Interviewer: The target is an anti-sigma factor antagonist from Burkholderiaceae.

Target sequence: MQLTAIRETSGVLLIRLDEAHLDASNVKAFKEAINPLLEDYQRVVFDMSALSFVDSSGLGALIACLRRTHKSQGDFKLCGMLRPVQALFELMRMHRVFSIHATAEDAVRAFA

Starting binder sequence: SHDDEEEDESEEKEELKKLLAEFKKLRSEIIEVLKKIIKKDDDEDETDEAIKRLIRILKKLIQIFQKLLKHADDMNSDEIRKELEDIIRQ

Predicted structure:
């Protein structure tokens, strides 16, 4: 599971998923990699620019991340979403619950 | 001949209405389940069950959406495609 994490000077954690898919085949590994990061950081930007496919299990994992950051008075903001994934989010009404931004810069700025 | 074709269209339109109603219902259920998951309720077992329910709803939504697209193709209907787009925008 390839996650890149960068601490912004603002205190925001920028996480990029360096996988092409997030689905039932890798969602367990995703949770194991990201959960320790969410223990320490409550203001998270999740960069989805490498991601070309997400299934219902992957969406469930992202919702769990959102809940976890919300419990700590933070947020799990999304950015860089490719059009096929964006269409899926719209179909499933996920755009109604996530803070979604075109770029990581926009998402980091939205925390300010 | 014409009677057979007319009856088949009527049955397909009734199935379409049922699928569209279920599609809208599931999308509404998604919001209700998401509110449960995102709330600051600390019961982790209830949260796990709500996430499992969400996953099941999302899988069913994809199945119904695929059936609706098949109906749109079979009926060669831009009206169905436009209606789906309108529902999705909501």
């Amino acid at each position: 599971m390839q996650l890149t994490a960068i601490r912004e000077t603002s205190g925001v954690l920028l996480i990029r998923l360096d996988e092409a898919h997030l689905d039932a085949s890798n969602v367990k590994a995703f949770k194991e990699a990201i959960n320790p990061l969410l223990e320490d950081y409550q203001r998270v930007v999740f960069d989805m620019s490498a991601l070309s496919f997400v299934d219902s299990s992957g969406l469930g994992a992202l919702i769990a991340c959102l809940r976890r950051t919300h419990k700590s008075q933070g947020d799990f903001k999304l950015c860089g979403m490719l059009r096929p994934v964006q269409a899926l989010f719209e179909l499933m009404r996920m755009h109604r619950v996530f803070s979604i931004h075109a770029t990581a810069e926009d998402a980091v700025r939205a925390f300010a | 001949s014409h009677d057979d074709e007319e009856e088949d269209e009527s049955e397909e339109k009734e199935e379409l209405k049922k699928l569209l109603a279920e599609f809208k219902k599931l999308r509404s259920e998604i919001i209700e389940v998401l509110k449960k998951i995102i709330k600051k309720d600390d019961d982790e077992d209830e949260t796990d069950e709500a996430i499992k329910r969400l996953i099941r709803i999302l899988k069913k939504l994809i199945q119904i959406f695929q059936k609706l697209l098949k109906h749109a193709d079979d009926m060669n209907s831009d009206e169905i495609r436009k209606e789906l787009e309108d529902i999705i925008r909501q």

Designer: Every structure here is a computed model, so each effect on binding is a prediction rather than a measurement.

Interviewer: The first design has tryptophan in place of binder Ser28, which grazes target Arg93, and aspartate in place of Leu54, which rests on target Ile63. Is that harmful or helpful to the complex?

Designer: Very harmful, by prediction, so the starting binder remains the incumbent. No reliable bound arrangement emerges. Burying a charge against target Ile63 is a plausible cause, but the bulky tryptophan could also contribute.

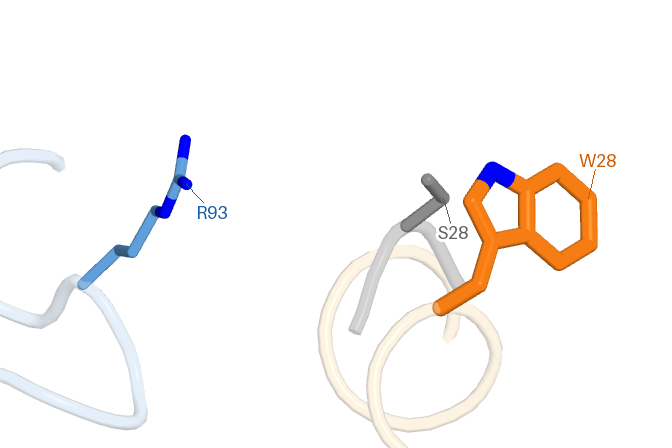
Tryptophan in place of binder Ser28, with the old side chain gray, the new one orange and target Arg93 blue. Dashes in these pictures mark polar contacts in a single prediction; the text follows the consensus of the predictions, so the two can differ.

Interviewer: Binder Ile88 lies against target Glu90 and Leu91. True or false: arginine in its place would favor binding.

Designer: False; it is predicted to disfavor binding. The arginine forms a salt bridge with target Glu90, touches Ala87 and Leu91, and makes a backbone hydrogen bond to Arg93. However, it sits near target Arg83, and binder Arg27 loses its hydrogen bond to the target Glu90 backbone. Repulsion and disturbed contacts may outweigh the gains.

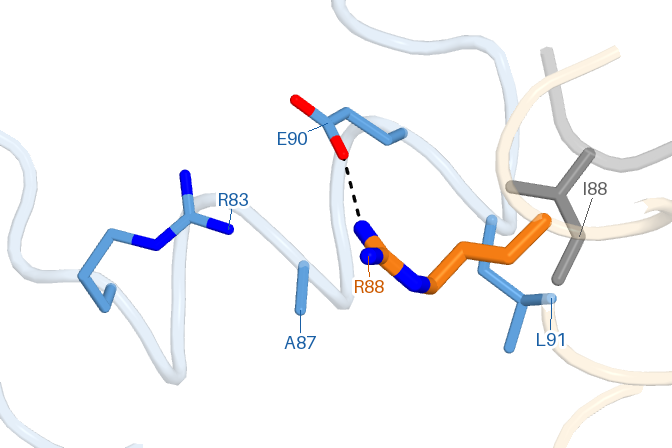
Arginine in place of binder Ile88, with target Arg83, Ala87, Glu90 and Leu91.

Interviewer: Take alanine in place of Phe23, which touches target Leu91, and valine in place of Ile30, which touches target Met92. Does this design hold on as well?

Designer: Yes, about as well in the model, though the edits are not kept. Ala23 has no lasting contact, and Val30 only brushes target Met92, Arg93 and Met94. New packing elsewhere, including binder Phe65 against target Met92, may compensate.

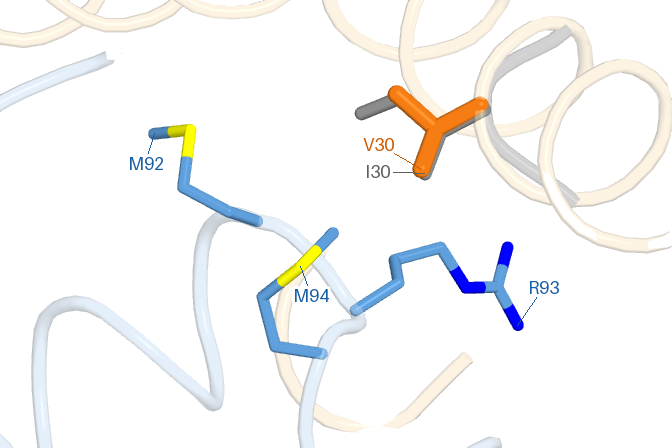
Valine in place of binder Ile30, with target Met92, Arg93 and Met94.

Interviewer: Binder Ile38 nestles against target Leu66, Arg67 and His70. Is histidine in its place harmful or helpful?

Designer: Harmful, the prediction says. Histidine merely skims target His70. Its polar ring is probably a poor substitute for a hydrocarbon side chain on this patch.

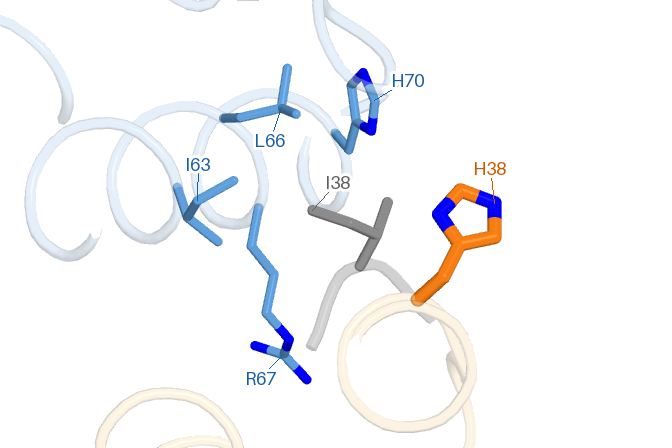
Histidine in place of binder Ile38, with target Ile63, Leu66, Arg67 and His70.

Interviewer: True or false: lysine in place of Glu44, which has no lasting target contact, would favor binding.

Designer: False; binding is expected to weaken. Lysine finds no partner either, and binder Leu58 loses contact with target Met94. The charge reversal may be unwelcome near the positive target residues Arg67 and Lys71, though no direct contact shows this.

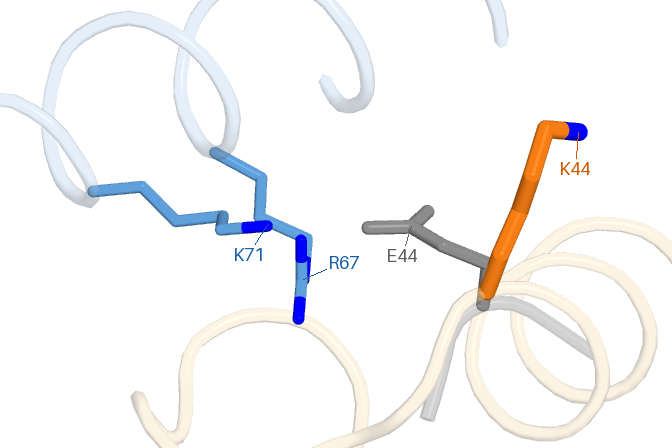
Lysine in place of binder Glu44, with target Arg67 and Lys71.

Interviewer: With alanine in place of Ile38, the residue against target Leu66, Arg67 and His70, does the binder hold on as well?

Designer: No, it is predicted to hold on less well. Alanine makes no stable contact, presumably because its methyl group cannot reach the surface that isoleucine covers.

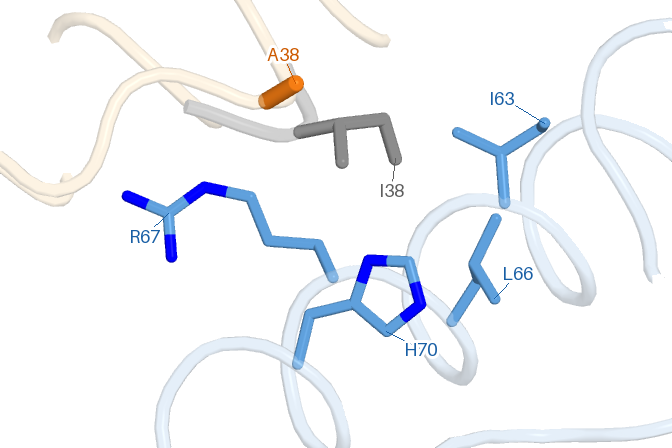
Alanine in place of binder Ile38, with target Ile63, Leu66, Arg67 and His70.

Interviewer: Neither Asp41 nor Glu44 of the binder steadily touches the target. Are serine in place of Asp41 and histidine in place of Glu44 harmful or helpful together?

Designer: Harmful, as modelled. Ser41 makes a backbone hydrogen bond to target Arg67, and His44 grazes target Lys71. Those contacts don't explain the decline. Removing negative charge near basic target residues might, but neither edit is isolated.

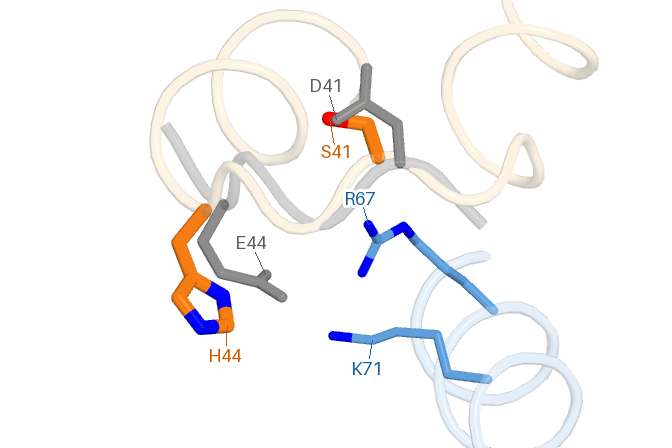
Serine in place of binder Asp41 and histidine in place of Glu44, with target Arg67 and Lys71.

Interviewer: Now methionine in place of that same Glu44, plus isoleucine in place of Phe65, which leans on target Leu91. True or false: these would favor binding.

Designer: False; the model has them disfavoring it. Met44 has no steady partner, while Ile65 still meets target Leu91. Despite some new packing, binder Arg27, Ile30 and Ile37 lose contacts with target Glu90, Met92 and Ile63, respectively. Either edit could be unsettling the fit.

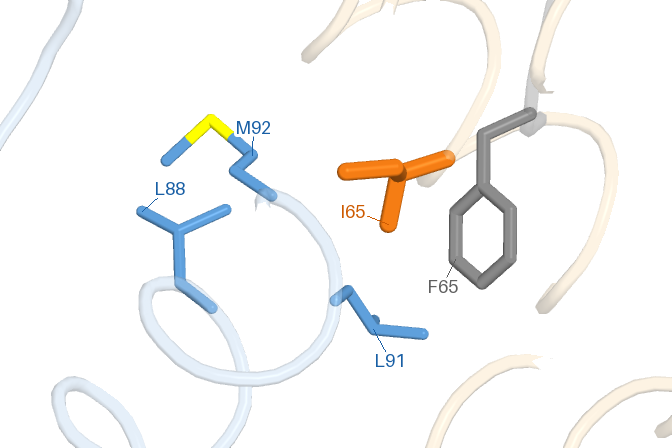
Isoleucine in place of binder Phe65, with target Leu88, Leu91 and Met92.

Interviewer: With only methionine in place of Phe65, beside target Leu91, does the binder hold on as well?

Designer: No, its predicted hold is far weaker. Methionine still touches target Leu91, but binder Arg27 loses its hydrogen bonds to the backbone of target Glu90 and Leu91. The rigid ring may support that neighboring geometry in a way a flexible chain cannot.

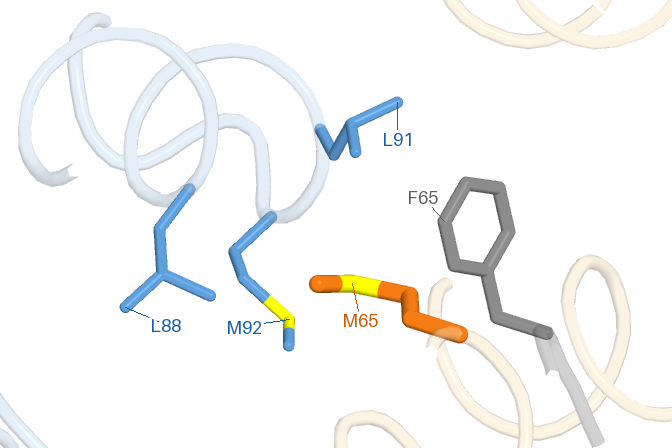
Methionine in place of binder Phe65, with target Leu88, Leu91 and Met92.

Interviewer: Combine methionine in place of Phe65 with serine in place of Ile88. Both original residues touch target Leu91, and Ile88 also meets target Glu90. Harmful or helpful?

Designer: Harmful against the incumbent, though the predicted loss is smaller than with methionine alone. Both new residues touch target Leu91, and Ser88 makes a backbone hydrogen bond to target Arg93. Binder Arg27 loses its bond to target Glu90 but keeps the one to Leu91, which may soften the damage.

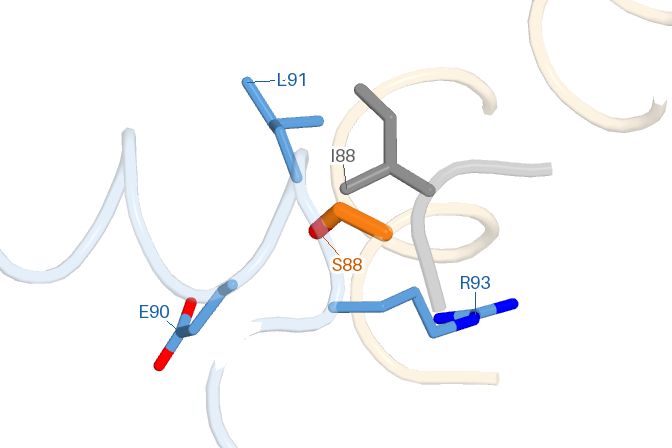
Serine in place of binder Ile88, with target Glu90, Leu91 and Arg93.

Interviewer: Binder Ile55 sits on target Ser56 and Ser57. True or false: glutamate in its place would favor binding.

Designer: True, according to the prediction, and this design becomes the incumbent. Glutamate lies against the same serines, so the contacts don't explain the gain. A polar side chain may simply suit that hydroxyl-bearing surface better.

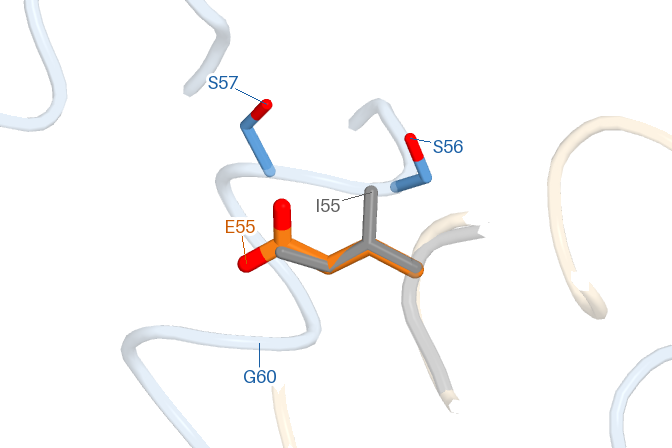
Glutamate in place of binder Ile55, with target Ser56, Ser57 and Gly60.

Interviewer: Binder Arg27 hydrogen-bonds to the backbone of target Glu90 and Leu91. It also lies against target Arg93, despite their like charges, and bonds to it through its own backbone. With valine in place of Arg27, does the incumbent hold on as well?

Designer: No, far less well in the model. Valine retains only the packing against target Arg93. Short and nonpolar, it cannot reproduce arginine's side-chain hydrogen bonds, which seem to matter much more than relieving the repulsion.

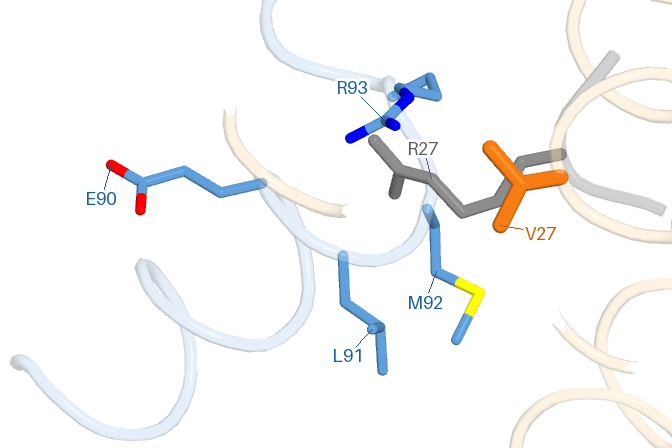
Valine in place of binder Arg27, with target Glu90, Leu91, Met92 and Arg93.

Interviewer: In this incumbent, Ile38 rests on target Leu66. Is phenylalanine in its place harmful or helpful?

Designer: Neither; the prediction is roughly neutral, and isoleucine stays. The ring reaches target Ile63, Leu66 and Arg67, while binder Leu34 loses touch with target Ile63. Taken with histidine and alanine, this suggests the position needs hydrophobic bulk but tolerates different shapes.

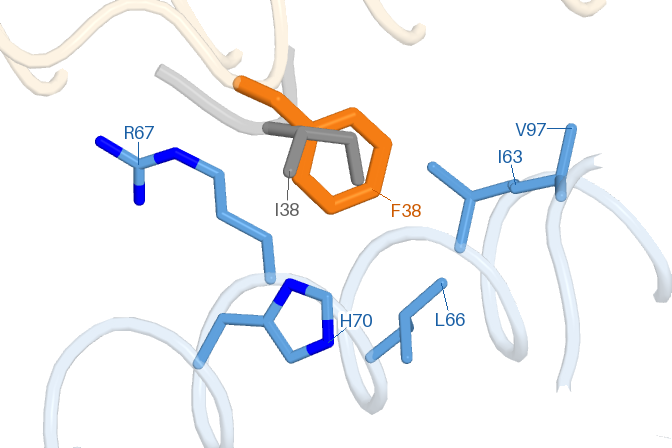
Phenylalanine in place of binder Ile38, with target Ile63, Leu66, Arg67, His70 and Val97.

Interviewer: Binder Lys40, in a loop, brushes target Arg67, His70, Lys71 and Gln73, while binder Lys59 touches target Ser56. True or false: glycine in place of Lys40 with glutamine in place of Lys59 would favor binding.

Designer: True, as computed, and both join Glu55 in the incumbent. Gln59 keeps the contact with target Ser56 and adds a hydrogen bond to it. Gly40 only grazes target Arg67, and a salt bridge that the previous incumbent makes between binder Glu44 and target Lys71 disappears. The new bond may help, as may less positive charge beside a basic patch, but the credit cannot be divided.

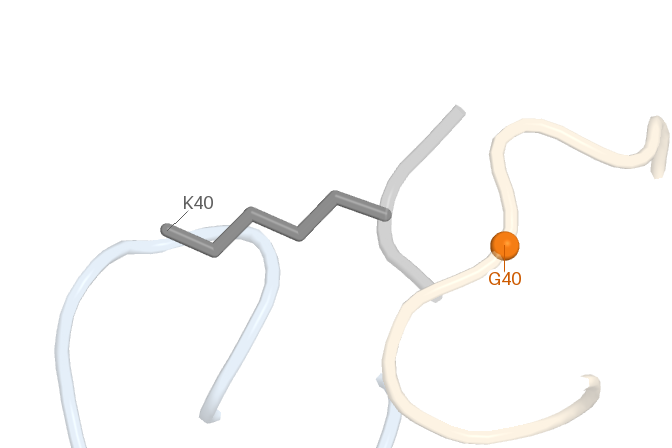
Glycine in place of binder Lys40, with the old binder laid onto the new pose and no target residue close enough to draw.

Interviewer: With histidine in place of Phe65, against target Leu91, does the binder still hold on as well?

Designer: Yes, about as well by prediction, and the incumbent is unchanged. Histidine keeps that contact. Since isoleucine and methionine also touch target Leu91, a flat aromatic ring may matter more than contact alone.

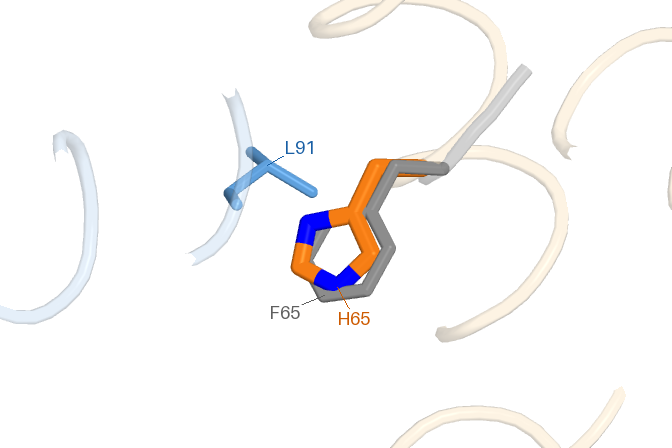
Histidine in place of binder Phe65, with target Leu91.

Interviewer: Binder Gln90 hydrogen-bonds through its backbone to target Arg93 and Arg96. Is valine in its place harmful or helpful?

Designer: Harmful in the model, so glutamine stays. Valine keeps those backbone bonds, and binder Asp41 gains a salt bridge with target Lys71. The contacts leave this loss unexplained.

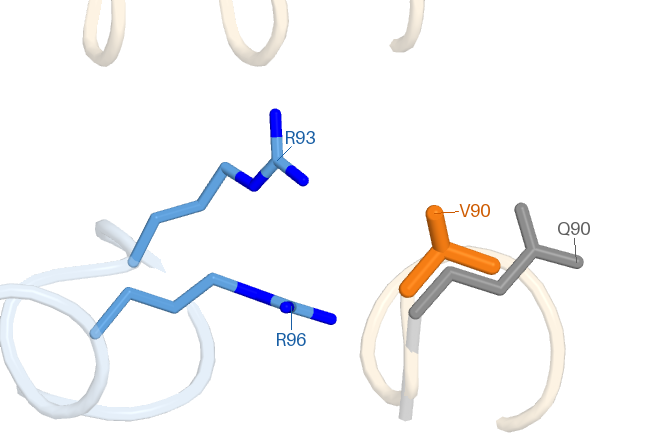
Valine in place of binder Gln90, with target Arg93 and Arg96.

Interviewer: Which design comes out best overall?

Designer: The one with glycine in place of Lys40, glutamate in place of Ile55 and glutamine in place of Lys59. It is predicted to bind better than the start, with a confidently modelled interface.

Final sequence: SHDDEEEDESEEKEELKKLLAEFKKLRSEIIEVLKKIIKGDDDEDETDEAIKRLERILQKLIQIFQKLLKHADDMNSDEIRKELEDIIRQ

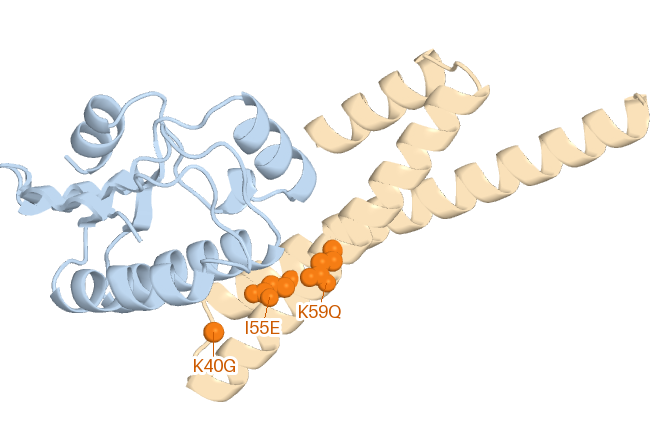
The whole final complex, with the target pale blue, the binder pale orange and side chains that differ from the start as orange spheres.

Interviewer: What does this target want from a binder?

Designer: The predictions favor a hydrophobic face with polar edges. Binder Leu34, Ile37 and Leu54 cover target Ile63, while binder Leu58, Leu61 and Ile62 gather around target Met92. Binder position 38 does best with a substantial hydrophobic side chain against target Leu66, and position 65 with an aromatic ring against target Leu91. Binder Phe23 and Ile30 tolerate being shortened together.

Among polar residues, the models favor arginine at binder position 27, reaching the backbone of target Glu90 and Leu91. They also favor glutamate at 55 beside target Ser56 and Ser57, and glutamine at 59 paired with glycine at 40. Binder Ile88 and Gln90 are best retained.

The predictions argue against valine at binder position 27, alanine or histidine at 38, and methionine at 65. They also discourage replacing binder Glu44 or putting a charge at 54, though the evidence comes partly from paired edits for the first and entirely so for the second. An added salt bridge or hydrogen bond does not by itself ensure better predicted binding, so judge each edit by what happens across the whole interface.